The starting design is a 74-residue helical minibinder set against a protein phosphatase of the FCB group.

Target: MLRNFSWIIPDRLAGMALPTSAYQGAGAIDPTGLDEDLQELKQLGIKSVVSLTHDPLHADALRQYGFHALHLPIPDMTPPSYEQILRFVNYIDGRIEYGGIVVHCTAGIGRTGTMLAGYLVWQGTAPEQAIEEIRRCRSGSIETSEQEAVILHFSQNIQKRTK

Starting design: MSVAERYFLDFQASMLEALREGRSVADVRERYRRFVRAVDEEHGDDPSLEDLEIMFEANLLLRAVEAELERRRQ

Folding the sequences together gives this model.
């Protein structure tokens, strides 16, 4: 089951929590739950998955089902690095016109919200408005002051490099 | 030479050509996205920091070209 899924750019960019198929205990994989989760992503028009967890979400199965995947592991409750934000925004820019992209961490709130706000800043949104918009779409997003700070710093870096 | 560097001069020339010809904002965004996609596909999941910085410069060029095309529409 997909959890906490929502679009921040309709039909193009979404956030979610880790699906229930990834929580299977004892190392056993429920093939039915996995198939259902990946079929639901296809039905939503998702073609690309960005995993922010320590282990990538269903890496082999995503490939077999025809998804593209990017793994940018970020320790829980910490900000992404500058390099990780750049990799993320360039990945989105290269794929957003070819199908939907979903970003996930464990709860889909802190790390996911931070990266999504980073993309809005990359598109020209002021950092305070980007944080507000992500929180409006995804309640409780962006959990730490360090996560907020990297969004502000990324915006400042772009502004300094713009004419 | 990095992957992004190999594509950047052609991209830069393409953007300046689009500006000279008065192309639409949609057209220049498509040229940019093709550049980003080409670089992403060639480096796979392991871009260098140099690749990422060149792609940042490409995005800055896009913003400048978009702004100028919008100004000319006014």

The binder's second helix lies along the target's Asn90 to Tyr98, and the loop after it passes the target's Arg87. Its third helix sets Leu52 against the target's Glu83, Leu86 and Arg87, and Phe56 among the target's Leu86, Trp122, Ile158 and Arg161. All structures and outcomes here are model predictions, untested by experiment.

## Mutant 1

With tyrosine in place of the binder's Val36, the design ranks far worse. Valine rests against the target's Asn90, Asp93 and Gly94, whereas the mutant cannot be placed reliably. The helices probably run too close here for an aromatic ring.

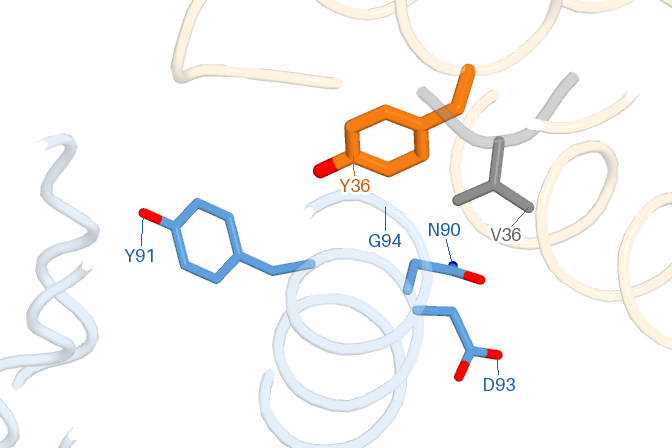
Tyrosine in place of Val36 near the target's Asn90, Asp93 and Gly94, with the old side chain gray, the new one orange and target residues blue. The close-ups each come from a single predicted structure, whose polar contacts are dashed; a bond that most other predictions lack is treated as absent in the text.

## Mutant 2

Lysine in place of Tyr32 makes the design much less likely to bind, by the model. Tyrosine lies against the target's Asp93 and hydrogen-bonds to it. Lysine forms a salt bridge there instead, but other contacts go, including the binder's Asp40 bridge to the target's Arg95. The new pairing may shift the helix.

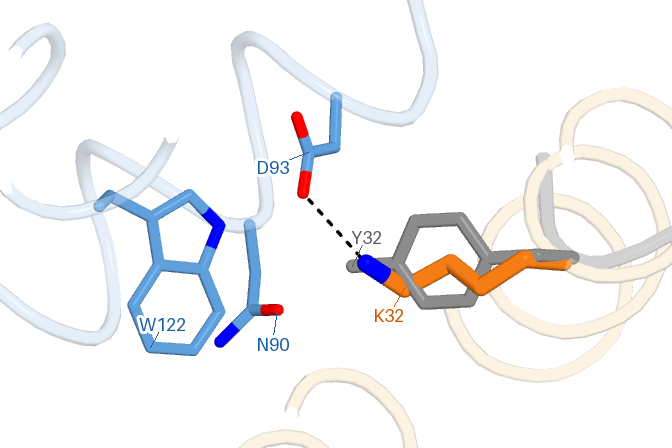
Lysine in place of Tyr32, with the target's Asn90, Asp93 and Trp122.

## Mutant 3

Glutamate in place of Asp45, lysine in place of Glu57 and alanine in place of Leu60 together rank far worse. No dependable pose emerges. Originally, Asp45's backbone hydrogen-bonds to the target's Arg87, Glu57 pairs with its Arg161, and Leu60 meets its Arg161 and Thr162. Charge reversal beside Arg161 is a plausible, unisolated cause.

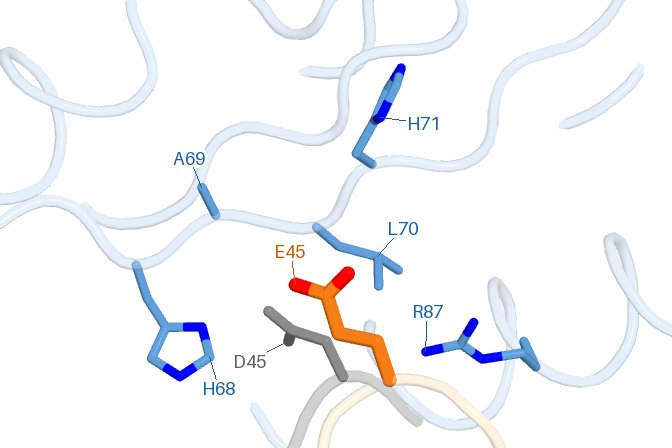
Glutamate in place of Asp45, with the target's Leu70, His71 and Arg87.

## Mutant 4

Glutamine in place of Pro47 ranks better and becomes the baseline. Both residues lean on the target's Arg87, while the binder's Glu30 gains a hydrogen bond to the target's Tyr98. Removing proline may let the loop relax and the helices settle.

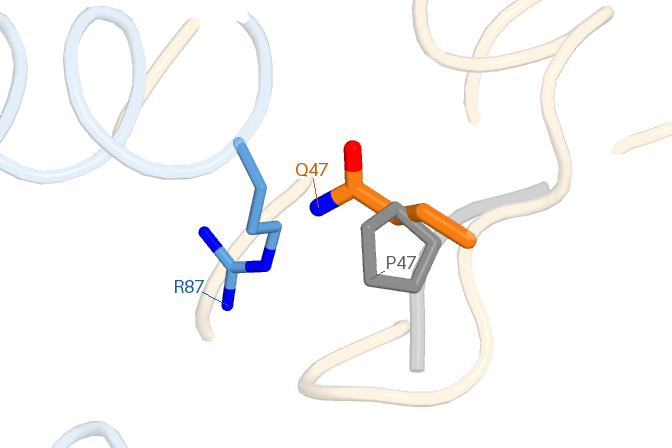
Glutamine in place of Pro47, beside the target's Arg87.

## Mutant 5

This mutant has isoleucine in place of Glu30, arginine in place of Glu41 and lysine in place of Asp45, and it ranks far worse. Its position on the target is uncertain. Isoleucine cannot keep the hydrogen bond to the target's Tyr98, and the new positive charges may be repelled by the target's Arg95 and Arg87, which the old acids only graze.

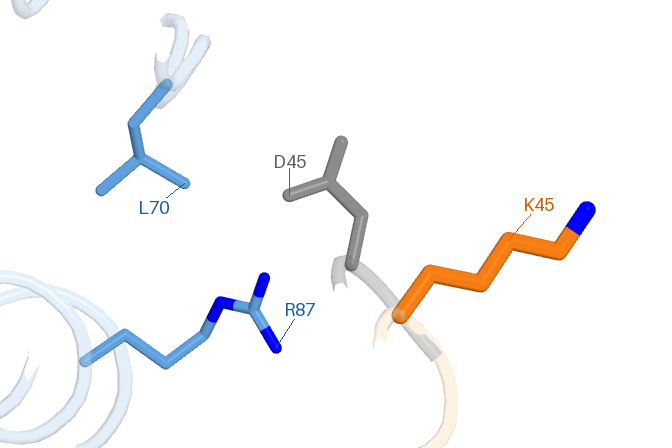
Lysine in place of Asp45, with the target's Leu70 and Arg87.

## Mutant 6

Glutamate in place of Arg33, valine in place of Asp45, methionine in place of Leu49 and glutamate in place of Phe56 leave the design far less likely to bind, by the model. No reliable arrangement is found. Arg33 had touched the target's Glu97, and Leu49 its Tyr82 and Glu83. Putting an acid in Phe56's largely hydrophobic site is one suspect among the four edits.

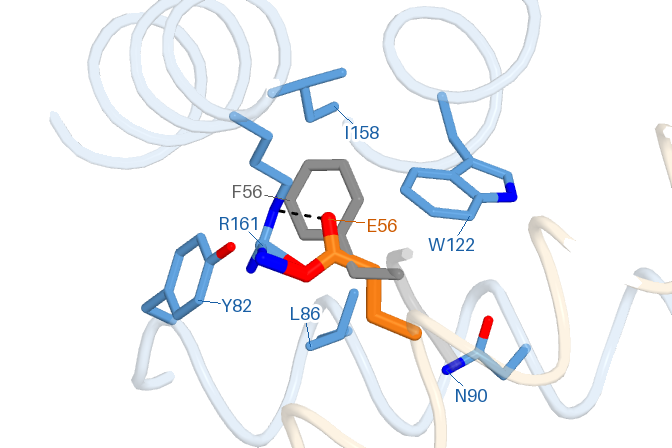
Glutamate in place of Phe56, with the target's Leu86, Trp122, Ile158 and Arg161.

## Mutant 7

Methionine in place of Phe56 ranks worse. It still reaches the target's Trp122, Ile158 and Arg161, but loses Leu86. A flexible chain probably fills this site less well than a broad, rigid ring.

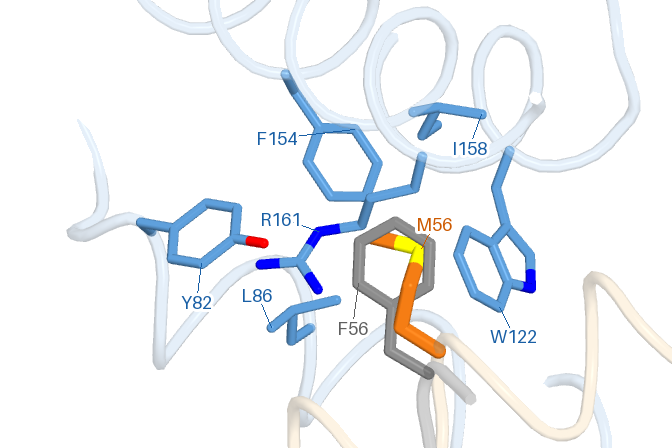
Methionine in place of Phe56, with the target's Leu86, Trp122, Ile158 and Arg161.

## Mutant 8

Combining glutamine in place of Glu30, lysine in place of Arg37 and arginine in place of Glu41 gives a far worse ranking. The model cannot settle on a pose. In the baseline, Glu30 and Arg37 meet the target's Tyr98, with Arg37 also near its Arg95. Lysine retains that like charge and Arg41 adds another, which may increase repulsion.

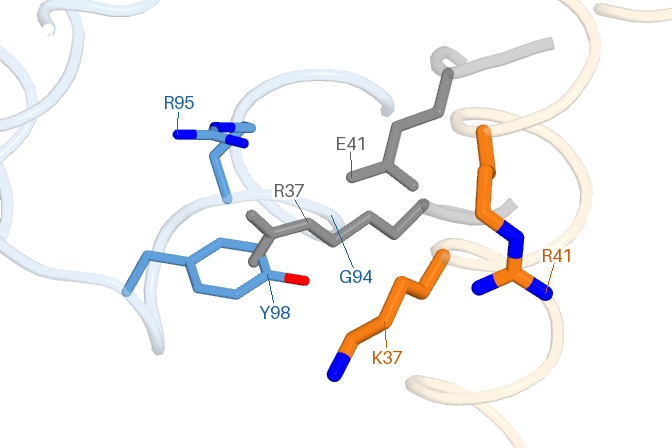
Lysine in place of Arg37 and arginine in place of Glu41, with the target's Gly94, Arg95 and Tyr98.

## Mutant 9

With glutamine in place of Arg6, leucine in place of Val36, isoleucine in place of Arg37 and arginine in place of Asn59, the design ranks better, and all four edits carry forward.

Ile37 keeps contact with the target's Gly94 and Tyr98 without putting a positive charge beside its Arg95. Leu36 reaches the target's Asp93 as well as Asn90 and Gly94, and Arg59 adds a hydrogen bond to the backbone of the target's Trp122. Position 6 has no lasting target contact, and the binder's Tyr32 lets go of Asp93. Relief of repulsion may help, but no edit is isolated.

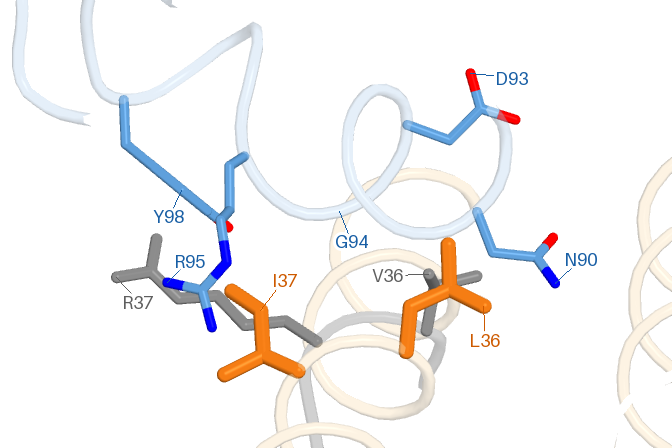
Isoleucine in place of Arg37 and leucine in place of Val36, with the target's Asn90, Asp93, Gly94, Arg95 and Tyr98.

## Mutant 10

Aspartate in place of Glu41, alanine in place of Glu42 and glutamine in place of Met55 make the design more likely to bind, by the model, and it becomes the baseline. Asp41 forms a salt bridge with the target's Arg95, which glutamate only brushed. Gln55 stays against the target's Asn90, position 42 remains off the interface, and the binder's Tyr32 regains the target's Asp93. The bridge may contribute, though the edits are tested only together.

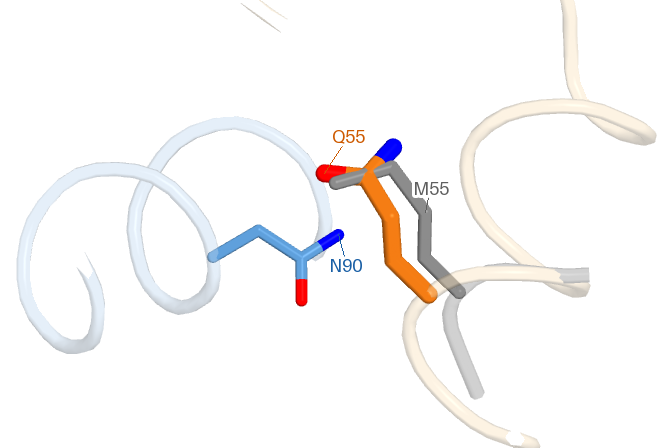
Glutamine in place of Met55, beside the target's Asn90.

## Mutant 11

Lysine in place of Leu36, glutamate in place of Asp45, phenylalanine in place of Leu49 and aspartate in place of Glu53 rank far worse. Lys36 hydrogen-bonds to the target's Asn90 but leaves its Asp93, and Glu45 reaches the target's His71. Positions 49 and 53 both lose the target's Tyr82, although Asp53 still pairs with its Arg161. The new polar contacts apparently fail to offset the losses.

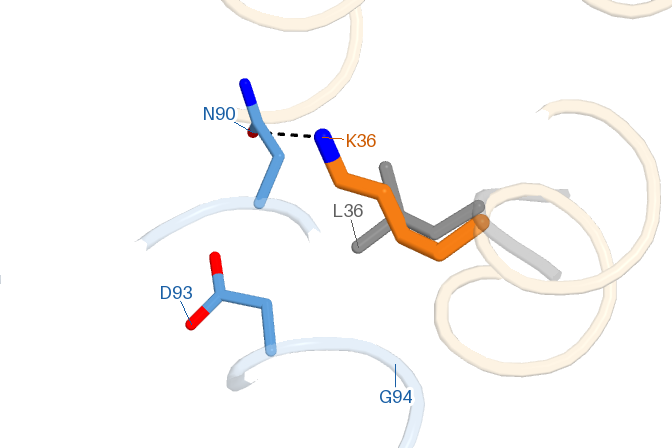
Lysine in place of Leu36, with the target's Asn90, Asp93 and Gly94.

## Mutant 12

Restoring asparagine in place of Arg59 ranks about the same, and the baseline keeps arginine. Asparagine still touches the target's Trp122 but gives up a salt bridge to its Asp93 and hydrogen bonds to its Gln123 and the Trp122 backbone. The binder's Arg63 takes over that backbone bond, perhaps compensating. Arg59 therefore seems unlikely to explain the earlier gain.

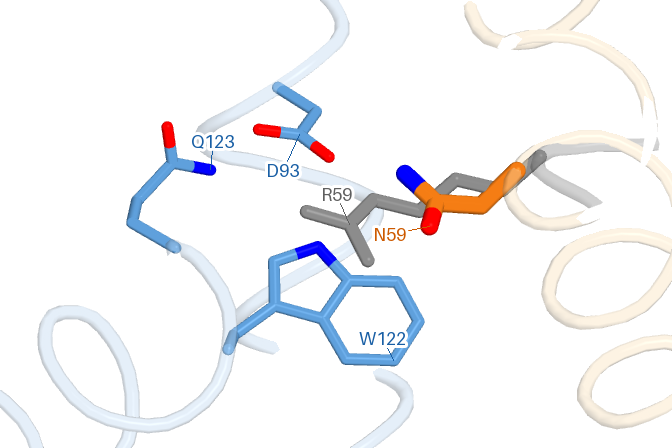
Asparagine in place of Arg59, with the target's Asp93, Trp122 and Gln123.

## Mutant 13

Phenylalanine in place of Leu36, isoleucine in place of Leu52 and leucine in place of Phe56 yield a design far less likely to bind, by the model. On the target, Phe36 trades Asp93 for Asn90, Ile52 leaves Glu83 and Leu86, and Leu56 moves from Ile158 and Arg161 toward Leu86 and Asn90. All three are hydrophobic swaps, suggesting that shape matters too.

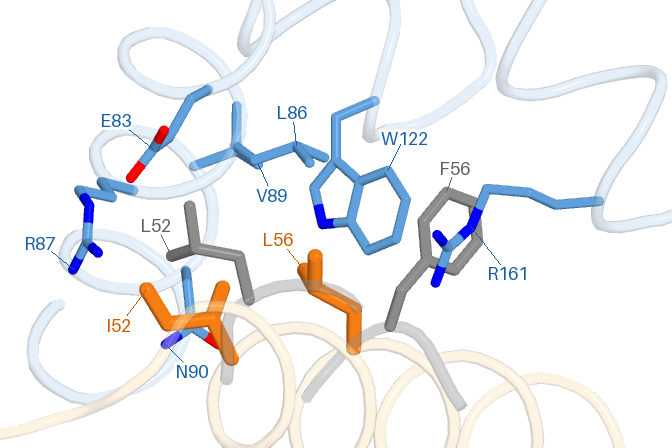
Leucine in place of Phe56 and isoleucine in place of Leu52, with the target's Leu86, Arg87, Asn90, Trp122 and Arg161.

## Mutant 14

The ranking is far worse with valine in place of Glu30 and tryptophan in place of both Asp40 and Asp41. Val30 loses the target's Tyr98, and the aspartates' salt bridges to its Arg87 and Arg95 disappear. Trp40 lies against the target's Leu70, Arg87 and Tyr91, while Trp41 finds no stable partner. Bulk seems a poor substitute for complementary charge here.

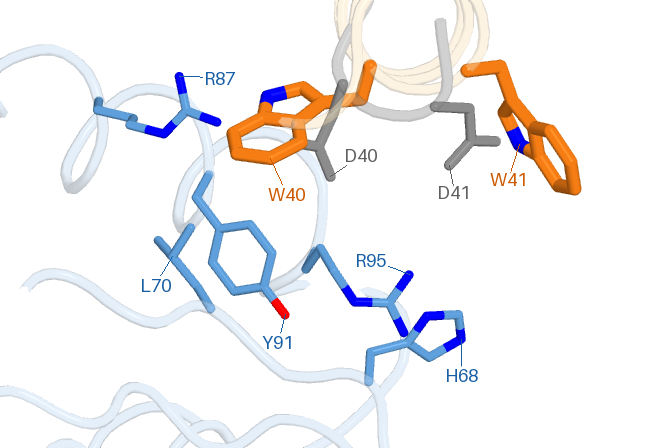
Tryptophan in place of Asp40 and Asp41, with the target's Leu70, Arg87, Tyr91 and Arg95.

## Mutant 15

A mutant with histidine in place of Arg33, tyrosine in place of Leu36 and glutamate in place of Leu52 ranks far worse. His33 hydrogen-bonds to the backbone of the target's Gly94 but leaves its Glu97, and Tyr36 shifts toward the target's Tyr91 and Arg95. Glu52 bonds to the target's Asn90 and pairs with its Arg87, which the binder's Asp40 no longer bridges. A ring at 36 may again be too large.

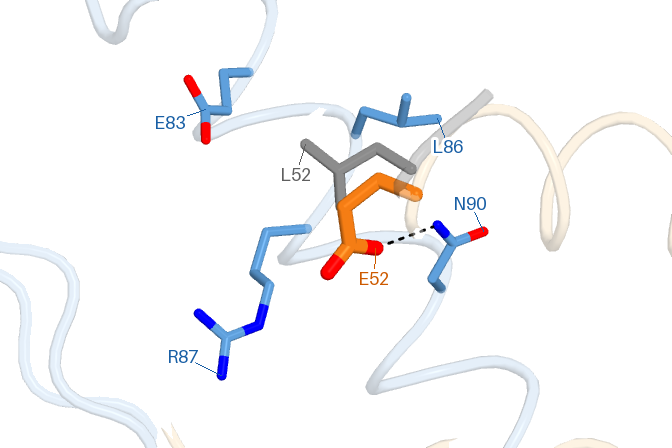
Glutamate in place of Leu52, with the target's Glu83, Leu86, Arg87 and Asn90.

## Mutant 16

Glutamate in place of Gln55 ranks worse. It adds a hydrogen bond to the target's Asn90, but the binder's Tyr32 and Glu53 lose theirs to the target's Asp93 and Tyr82, respectively. Since methionine and glutamine are both accommodated, the charge may be what unsettles the fit.

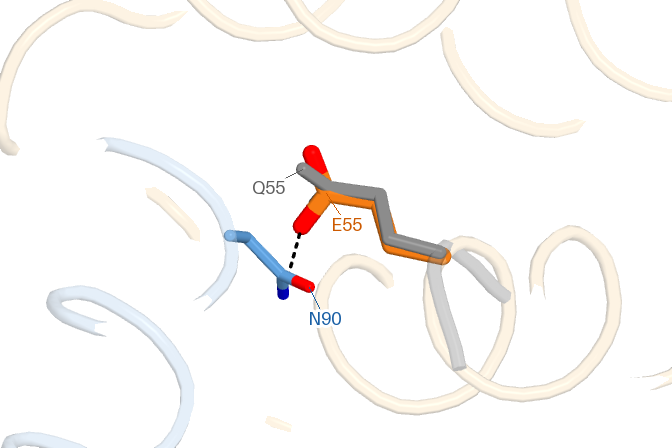
Glutamate in place of Gln55, beside the target's Asn90.

## What the target favors

The best design is mutant 10, which includes the edits of mutants 4 and 9. It ranks far better than the start, with a confidently predicted interface.

Final design: MSVAEQYFLDFQASMLEALREGRSVADVRERYRRFLIAVDDAHGDDQSLEDLEIQFEARLLLRAVEAELERRRQ

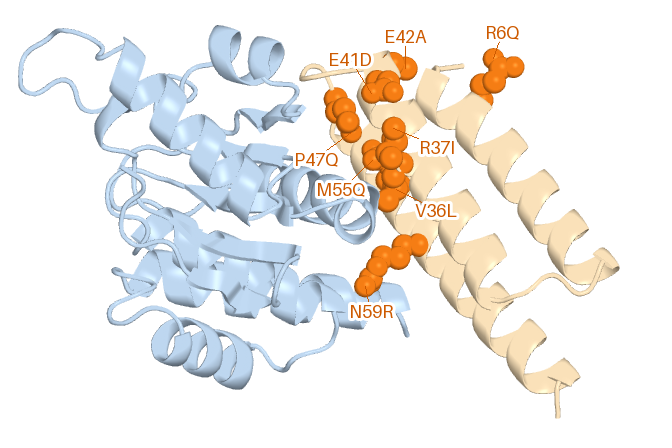
The final complex, with the target pale blue, the binder pale orange and side chains that differ from the start as orange spheres.

On the binder's second helix, the predictions favor modest aliphatic side chains at 36 and 37 over the target's Gly94, and tyrosine rather than lysine at 32 against its Asp93. The favored design also has Glu30 at the target's Tyr98, aspartates at 40 and 41 facing its Arg87 and Arg95 patch, and glutamine rather than proline at loop position 47.

On the third helix, they favor Phe56 against the target's Trp122, Ile158 and Arg161, supported by leucines at 49 and 52, a neutral residue at 55, and glutamates at 53 and 57 paired with Arg161. Position 59 accepts arginine or asparagine.

The predictions argue against a ring at 36, a non-aromatic residue at 56, an acid at 55 and added positive charge near the target's arginines. Evidence is firmest for the single edits at 32, 36, 47, 55, 56 and 59, while the other preferences are inferred from combinations.